The target is the DUF4911 domain-containing protein of Candidatus Avacidaminococcus intestinavium, or possibly one domain of it.

Target sequence (residues cited without a prefix): MINSSGIVYAKVQKAEIADVTRIMEGYEHLALVSTINASDGIIKLLGTPDTVADVLLILNNLPFAVEILENFREGE

Starting antibody Fv (heavy chain H: and light chain L:, each numbered sequentially): VH: EVQLVESGGGLVQPKGSLKLSCAASGFTFKFAFMNWVRQAPGKGLEWVARIFIKVLNYVTYYADSVKDRFTISRDDSQSMLYLQMNNLKTEDTAMYYCVRAGGRYWGQGTSVTVSS VL: DIQMTQSPASLSASVGETVTITCRASGNINNNLAWFQQKQGKSPQLLVYNARKLADGVPSRFSGSGSGTQYSLKINSLQPEDFGSYYCQHYSSSSLTFGGGTKLEIK

Backbone model:
């Protein structure tokens, strides 16, 4: 599956948002993390077409549950 | 194509040592959390150890059954995962699998037999 | 550590039947649960992750359900290629405990 935008939306437990942010900051060039909805644990990971595969690899390997939101649409 | 290829298994006597290796390819190894999982003959799966990535200081965790005897390590520059097994016991006899976290990719395993 | 109790240990069923395998965790694992299939002589293969999500390429006759401490794998319309062993695994803590396994035999 090709992610041409480089944007990934994900759902994590609220308490884990800071951990995702800290991990992505350790890889400064992969993605910028912003919180879409803190109470629902919805975050946006802004990568590039060149970095999104690595972003997804990290998300799928975290030691806690991460749900990738493939059809998410933030504020139309 | 993702590949995980284990090696280094064999026959070893109790209290002996053995070092297992896993060569990874087809993905960015340094971003993957890695695991060893074992399966004794005719038995179920048992998680052995895991190692985190560099940004998480390569933190490691072990099953109680192997703690203080086994050491998991990695070499990100060579895309290699290792398991140093010391003070081996007969109950360590198993097929040992290299597994990328999430469980989607498993190696074919390397067999370790601990017998006097 | 969180312990996983899987049942049944063994199950026989005919092609076309529906079967259910369960796992109980000793503490809340918050849907951090995977199901694996292992055919004899082969490495395990991921079927379900995050309690309900099918891995790529897994037939839709497989489904996961549950929450908290109790989880199930359901196989609808059992096929000959479904026989083998099944394992649950949690990943809700630093350790990653497997259930004891279920051997599924086709009558």
């Amino acid at each position: 599956m090709i992610n041409s935008s480089g944007i990934v939306y994900a759902k994590v437990q609220k308490a884990e948002i800071a951990d995702v942010t800290r991990i992505m900051e350790g890889y400064e060039h992969l993605a910028l993390v912003s919180t879409i909805n803190a109470s629902d644990g919805i975050i946006k990971l802004l990568g590039t077409p060149d970095t999104v595969a690595d972003v997804l690899l990290i998300l799928n390997n975290l030691p806690f549950a991460v749900e990738i939101l493939e059809n998410f649409r933030e504020g139309e | 194509e993702v590949q995980l290829v284990e090696s280094g298994g064999g026959l070893v006597q109790p209290k002996g040592s053995l070092k297992l290796s896993c060569a990874a390819s087809g993905f960015t190894f340094k971003f993957a959390f890695m695991n060893w999982v074992r399966q004794a003959p005719g038995k179920g799966l048992e998680w052995v150890a895991r190692i985190f990535i560099k940004v998480l200081n390569y933190v490691t965790y072990y099953a109680d059954s192997v703690k203080d005897r086994f050491t998991i390590s990695r070499d990100d520059s060579q895309s290699m995962l290792y398991l140093q097994m010391n003070n081996l016991k007969t109950e360590d006899t198993a097929m040992y699998y290299c597994v990328r976290a999430g469980g989607r990719y498993w190696g074919q395993g390397t067999s370790v037999t601990v017998s006097s | 550590d969180i312990q996983m109790t899987q049942s049944p240990a063994s199950l026989s069923a005919s092609v076309g039947e529906t079967v259910t395998i369960t796992c109980r965790a000793s503490g809340n694992i918050n849907n951090n649960l995977a199901w694996f299939q292992q055919k004899q002589g082969k490495s395990p293969q991921l079927l379900v992750y995050n309690a309900r999500k099918l891995a790529d390429g897994v037939p839709s006759r497989f489904s996961g359900s549950g929450s908290g401490t109790q989880y199930s794998l359901k196989i609808n319309s059992l096929q000959p290629e479904d026989f083998g062993s099944y394992y649950c695994q949690h990943y809700s803590s630093s350790s990653l405990t497997f259930g004891g396994g279920t051997k599924l035999e086709i009558k």

All structures and binding effects described here are predicted by computation, and none is measured in a laboratory.

The mutant H:Ile53Asn is expected to be a weaker binder than the starting design. The edit replaces a branched hydrocarbon side chain in CDR-H2 with a polar amide. Neither antibody can be placed reliably on the target, so the result cannot be traced to a contact. The starting sequence remains the working design.

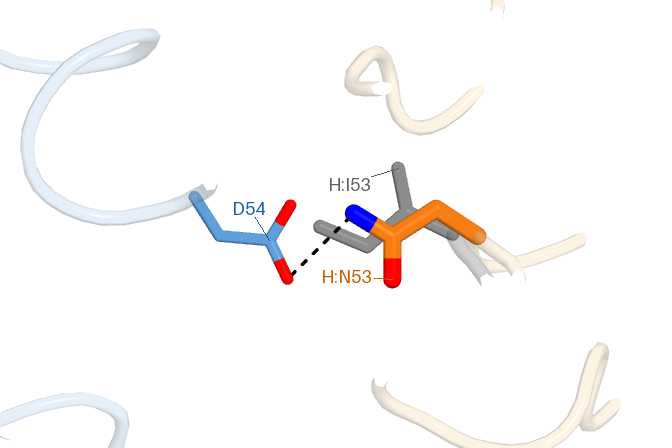
H:Ile53Asn near target Asp54, with the previous binder superimposed on the new pose, the old side chain in gray, the new one in orange and target residues in blue. These views use one predicted model apiece and draw its polar contacts as dashes; the text goes by what most predictions agree on, which may be fewer bonds.

For H:Phe52Leu/H:Ile53Val/L:Asn50Asp, predicted binding is weaker. Two neighboring hydrophobic residues in CDR-H2 become smaller, and CDR-L2 acquires a negative charge. The binding mode is still uncertain, and the effects of the three edits cannot be separated in this mutant. None is kept.

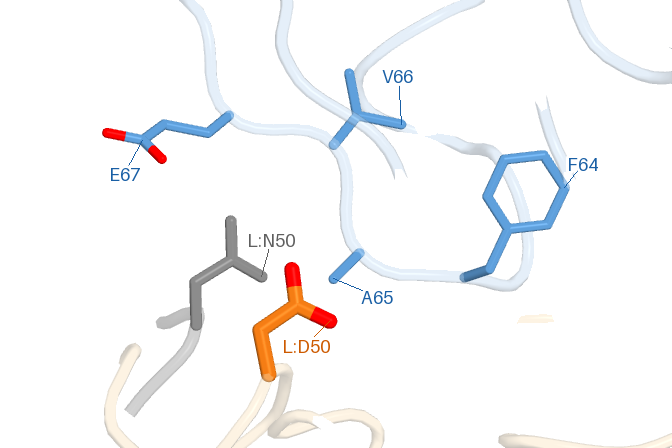
L:Asn50Asp with target Phe64, Ala65, Val66 and Glu67.

H:Ala32Arg is disfavored by the calculation. A methyl group in CDR-H1 gives way to a long, positively charged side chain. Arginine can pair with acidic residues, but the model yields no dependable geometry in which to look for such a pair, and the alanine stays.

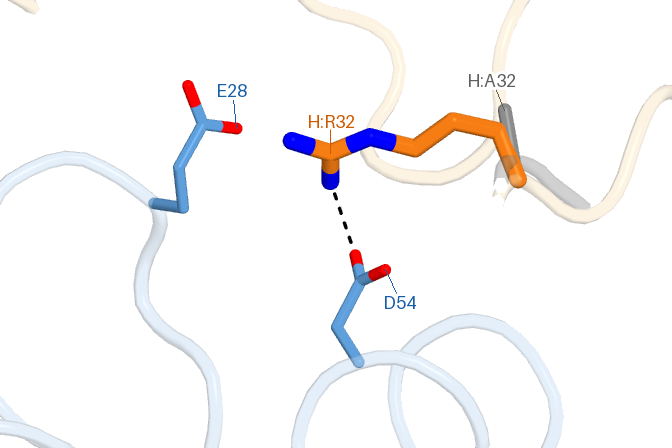
H:Ala32Arg with target Glu28 and Asp54, the previous binder superimposed on the new pose.

With H:Phe52Leu alone, predicted affinity decreases. Leucine keeps this CDR-H2 position hydrophobic while removing its aromatic ring. No trustworthy contacts are available to explain the decline, although the mutant shows that this edit is unfavorable even without its earlier partners, H:Ile53Val and L:Asn50Asp.

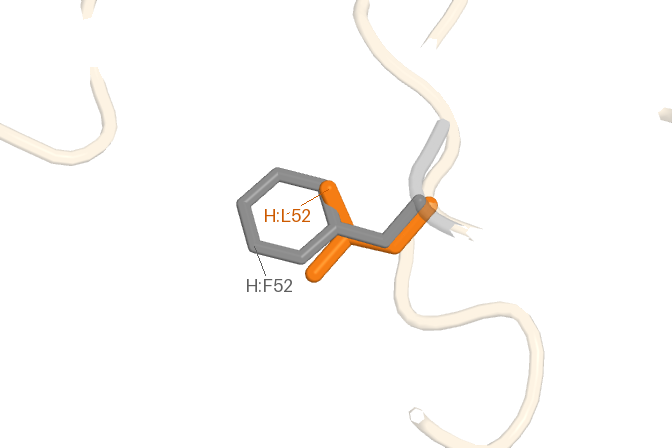
H:Phe52Leu, with the previous binder superimposed on the new pose and no target residue close enough to be drawn.

H:Ile53Phe is predicted to impair binding. The larger, aromatic side chain leaves the orientation of the antibody unresolved, as the polar asparagine does. In the starting background isoleucine is preferred to both, for reasons the models do not reveal.

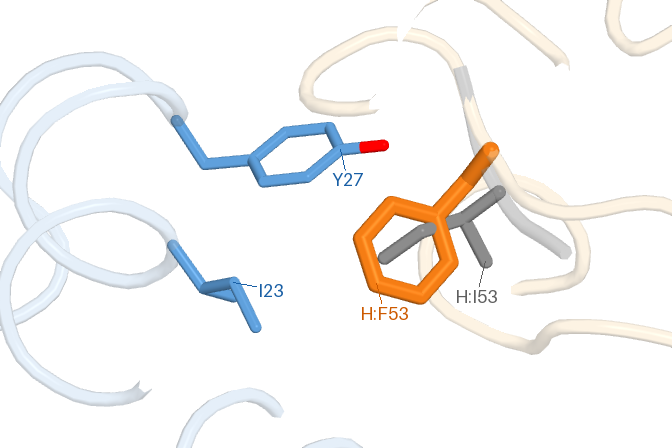
H:Ile53Phe with target Ile23 and Tyr27.

Predicted binding is weaker for H:Phe31Arg. The edit trades an aromatic ring in CDR-H1 for a flexible, charged side chain. Loss of nonpolar surface is a possible cause, but both complexes are too uncertain to confirm it, and the phenylalanine is retained.

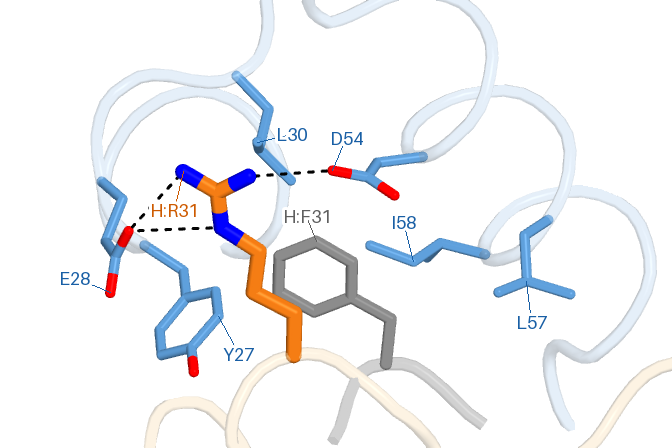
H:Phe31Arg with target Tyr27, Glu28, Leu30, Asp54, Leu57 and Ile58.

The mutant H:Phe52Arg is expected to be a weaker binder. Like leucine at this position, arginine fails to give the antibody a well-defined place on the target, so there are no contacts to interpret. The working design is still the starting sequence.

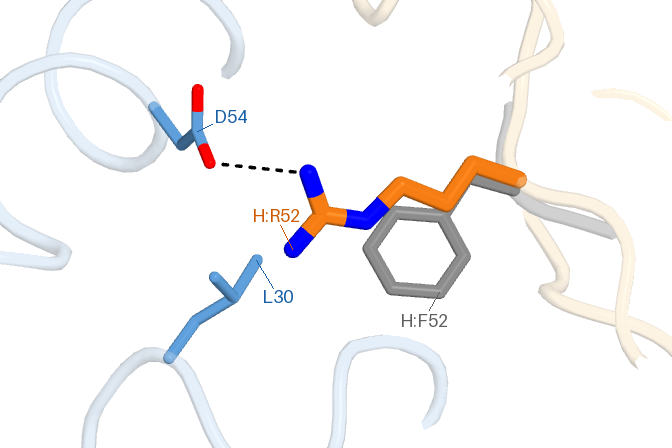
H:Phe52Arg with target Leu30 and Asp54, the previous binder superimposed on the new pose.

L:Tyr91Gln is predicted to improve binding. The complex now has a credible geometry, in which the new CDR-L3 glutamine rests against Pro63 in a target loop. Glutamine is slimmer and more flexible than tyrosine and may let this loop settle against the antibody, although the old side chain has no reliable contacts for comparison. The mutant becomes the working design.

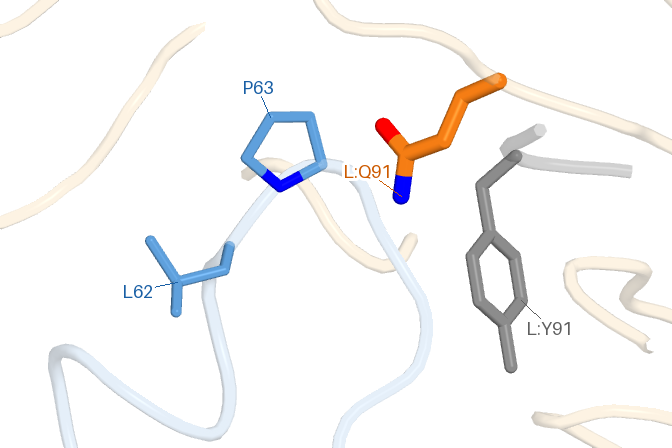
L:Tyr91Gln with target Leu62 and Pro63.

With H:Phe33Trp/H:Ala101Asn/H:Gly103Asn, predicted affinity increases. In CDR-H1, H:Phe33 lies against target Asn61, Leu62 and Pro63 and forms a hydrogen bond from its backbone to Asn61. Tryptophan keeps that bond, while its packing narrows to Pro63. In CDR-H3, H:Asn101 preserves the backbone hydrogen bond that alanine makes to Asn61 and adds a bond from its side chain to the backbone of the same residue. Position H:103 has no persistent target contact before or after, and H:Val55 loses its contact with Ile23.

The added hydrogen bond is a plausible source of the gain, since an amide can satisfy exposed backbone groups that a methyl cannot, but no mutant isolates it. All three edits enter the working design.

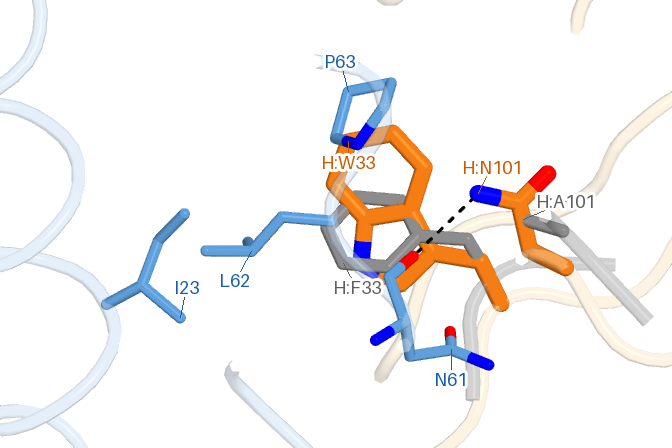
H:Phe33Trp and H:Ala101Asn with target Ile23, Asn61, Leu62 and Pro63.

H:Thr28Ser/H:Val55Ala/L:Asn32Phe is strongly disfavored by the calculation. Serine keeps the hydrogen bond that H:Thr28 makes to target Asp54, and alanine still meets Gly26 and Tyr27 as H:Val55 does. The clearer change is in CDR-L1, where L:Asn32 hydrogen bonds to the backbone of Pro63 and touches Phe64. Phenylalanine spreads across Pro63, Phe64 and Ala65 but cannot form that bond, and L:Asn50 loses its contact with Ala65.

Broader nonpolar contact may be poor compensation for leaving a backbone carbonyl without its partner, though the two smaller heavy-chain residues could also contribute. The edits are discarded.

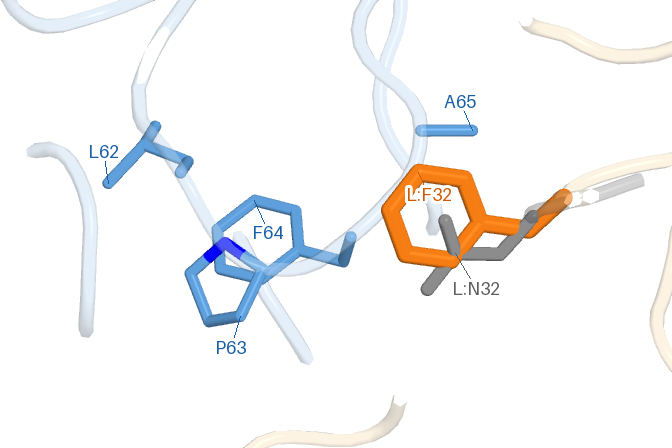
L:Asn32Phe with target Leu62, Pro63, Phe64 and Ala65.

For H:Arg104Asp, predicted affinity decreases sharply. The CDR-H3 arginine makes no lasting contact with the target, yet reversing its charge leaves the complex without a reliable geometry. Direct contacts do not explain this. The arginine may support the shape of its loop or offer a favorable charge to a target that is acidic overall, and it is retained.

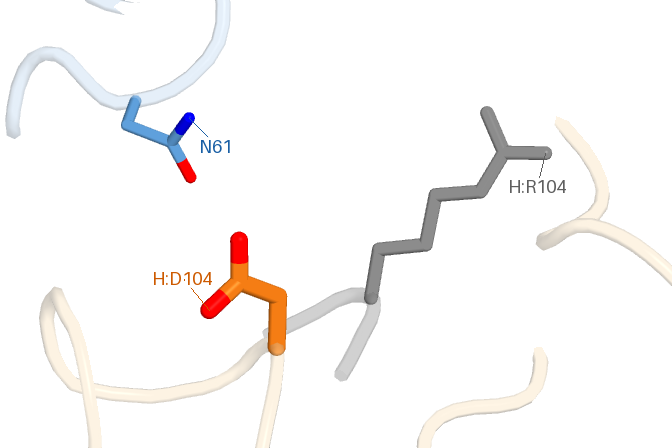
H:Arg104Asp with target Asn61.

H:Ile53Leu leaves predicted binding essentially unchanged. Both isomers lie against target Tyr27, which suggests that the ring accepts either aliphatic shape. Elsewhere, H:Arg100 loses a contact with Leu57 at no evident net cost. With nothing gained, the working design keeps isoleucine.

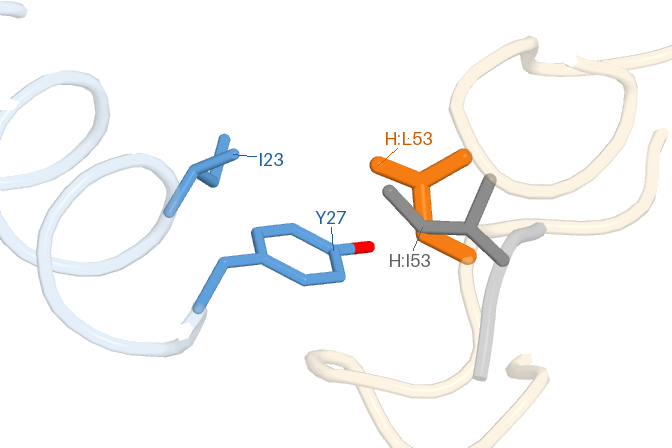
H:Ile53Leu with target Ile23 and Tyr27.

The calculation neither favors nor disfavors H:Ile53Thr. Nonpolar contact with target Tyr27 is replaced by a hydrogen bond to the same residue, while H:Leu56 loses its contact with Ile23. Tyrosine offers both a ring and a hydroxyl, so the polar interaction may roughly offset the lost packing. The edit is not adopted.

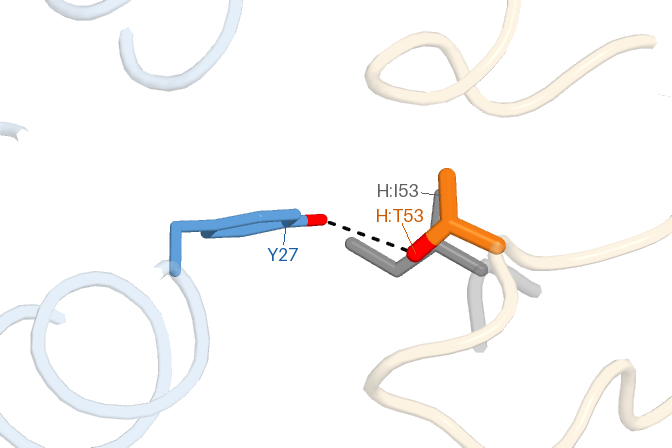
H:Ile53Thr with target Tyr27.

The mutant H:Phe31Ile/H:Arg50Leu/L:Gln91Lys is expected to be a much weaker binder. H:Phe31 covers a largely hydrophobic target patch formed by Tyr27, Leu30, Asp54, Leu57 and Ile58, and the smaller isoleucine no longer reaches Leu30. H:Arg50 only grazes Pro63, and leucine there has no consistent contact. L:Lys91 stays against Pro63 and adds hydrogen bonds to the backbone of Asn60 and Leu62. In addition, L:Ser93 gains contact with Pro63 and H:Leu56 loses contact with Ile23.

The new hydrogen bonds do not rescue the combination. Poorer filling of the hydrophobic patch, removal of the arginine and partial burial of the lysine charge are all possible causes. None of the edits is kept.

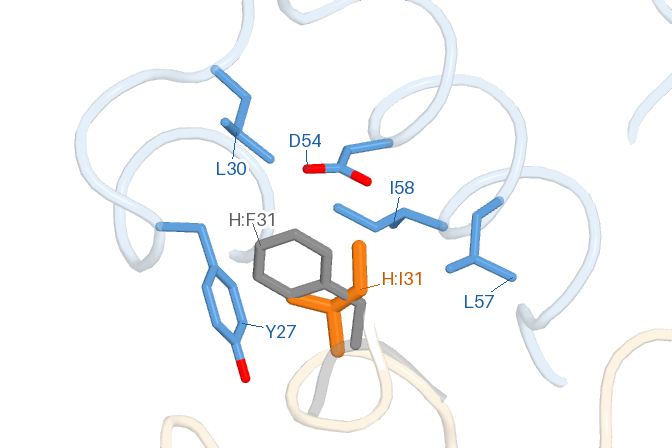
H:Phe31Ile with target Tyr27, Leu30, Asp54, Leu57 and Ile58.

H:Lys30Ile/H:Ile53Met/L:Gln91Met is predicted to impair binding severely. In the working design, H:Lys30 brushes target Tyr27, H:Ile53 rests on it, and L:Gln91 lies against Pro63. The mutant has no dependable binding mode, so its contacts cannot be compared with these. It shares the loss of L:Gln91 with the preceding mutant, which hints that the glutamine matters, but both carry other edits. The working design is unchanged.

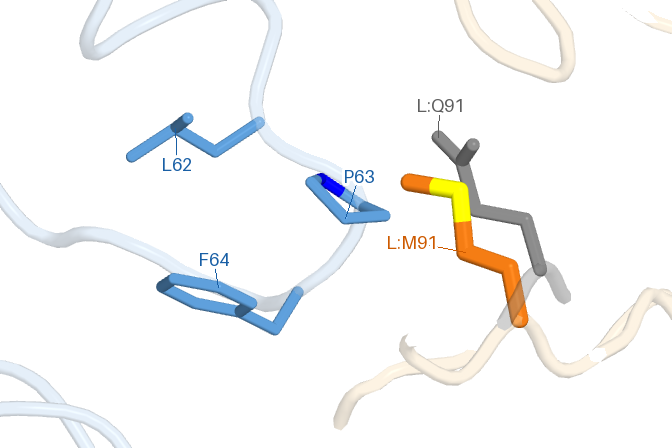
L:Gln91Met with target Leu62, Pro63 and Phe64.

With H:Phe52Thr, predicted binding is much stronger. Neither the old nor the new residue makes a sustained contact with the target, so the effect is presumably indirect. A small, beta-branched side chain may help CDR-H2 adopt a suitable shape or leave room for the neighboring H:Trp33. Leucine and arginine, both larger than threonine, are disfavored here, but they are tested only in the starting background, which limits the comparison. H:Thr52 joins the working design.

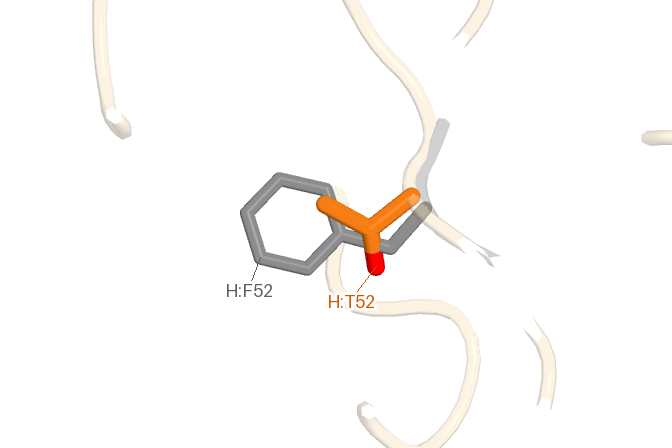
H:Phe52Thr, with no target residue close enough to be drawn.

Predicted affinity is about the same for H:Asn103Ser. Neither side chain engages the target persistently, consistent with a CDR-H3 position that tolerates either small polar residue. The asparagine stays, although its amide appears not to be specifically required.

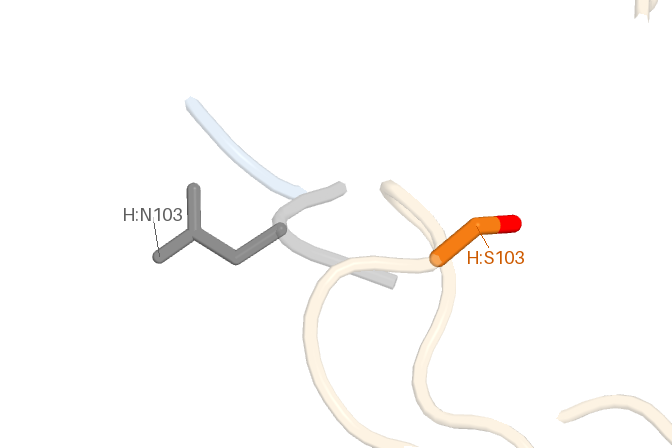
H:Asn103Ser, with the previous binder superimposed on the new pose and no target residue close enough to be drawn.

H:Gly102Pro is disfavored by the calculation. Glycine makes only marginal contact with target Asn60 and Asn61, whereas proline sits more fully against both, so contact alone does not account for the result. Proline restricts the backbone and removes its amide hydrogen, which may strain CDR-H3 beside the hydrogen-bonding H:Asn101. The glycine is retained.

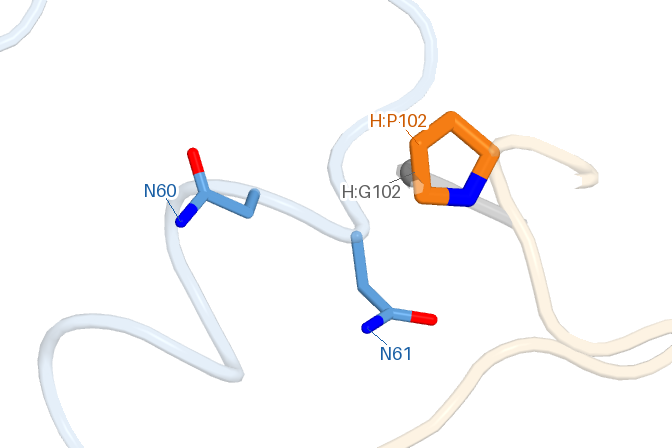
H:Gly102Pro with target Asn60 and Asn61.

The best design overall carries H:Phe33Trp/H:Phe52Thr/H:Ala101Asn/H:Gly103Asn/L:Tyr91Gln. It is expected to be a much stronger binder than the starting antibody, and its interface is modelled with confidence.

Final sequence: VH: EVQLVESGGGLVQPKGSLKLSCAASGFTFKFAWMNWVRQAPGKGLEWVARITIKVLNYVTYYADSVKDRFTISRDDSQSMLYLQMNNLKTEDTAMYYCVRNGNRYWGQGTSVTVSS VL: DIQMTQSPASLSASVGETVTITCRASGNINNNLAWFQQKQGKSPQLLVYNARKLADGVPSRFSGSGSGTQYSLKINSLQPEDFGSYYCQHQSSSSLTFGGGTKLEIK

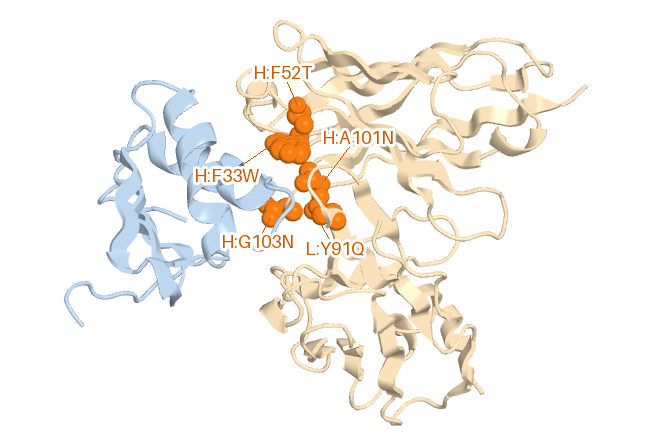
The whole final complex, with the target in pale blue, the binder in pale orange and side chains that differ from the start as orange spheres.

The predictions favor a binder that covers two adjoining regions of this target. The first is a largely hydrophobic surface on its helices and neighboring loop residues. It suits an aromatic ring at H:31, spanning Tyr27, Leu30, Asp54, Leu57 and Ile58, with a hydroxyl at H:28 to hydrogen bond to Asp54. The aliphatic H:Ile53, H:Val55 and H:Leu56 together cover Ile23, Gly26 and Tyr27, and leucine or threonine serves about equally well at H:53.

The second region runs from Asn61 to Val66 and exposes backbone groups that suit neutral amides. H:Asn101 bonds to the backbone of Asn61, L:Asn32 to that of Pro63, and L:Asn50 to that of Val66. The backbones of H:Trp33 and H:Asn101 also bond to Asn61, while H:Trp33 and L:Gln91 flank Pro63 and L:Asn30 touches Gln13. Among residues with little or no target contact, the calculation favors threonine at H:52, glycine at H:102 and arginine at H:104.

The predictions argue against proline at H:102 and aspartate at H:104 and, in the starting background, against arginine at H:31 or H:32, leucine or arginine at H:52, and asparagine or phenylalanine at H:53. Shrinking H:Phe31 and replacing the amides at L:32, L:50 or L:91 also call for caution, although that evidence comes only from combined edits. Added contact is not enough in these models, which appear to reward filling the hydrophobic patch, pairing the exposed backbone and leaving the antibody loops free to fit.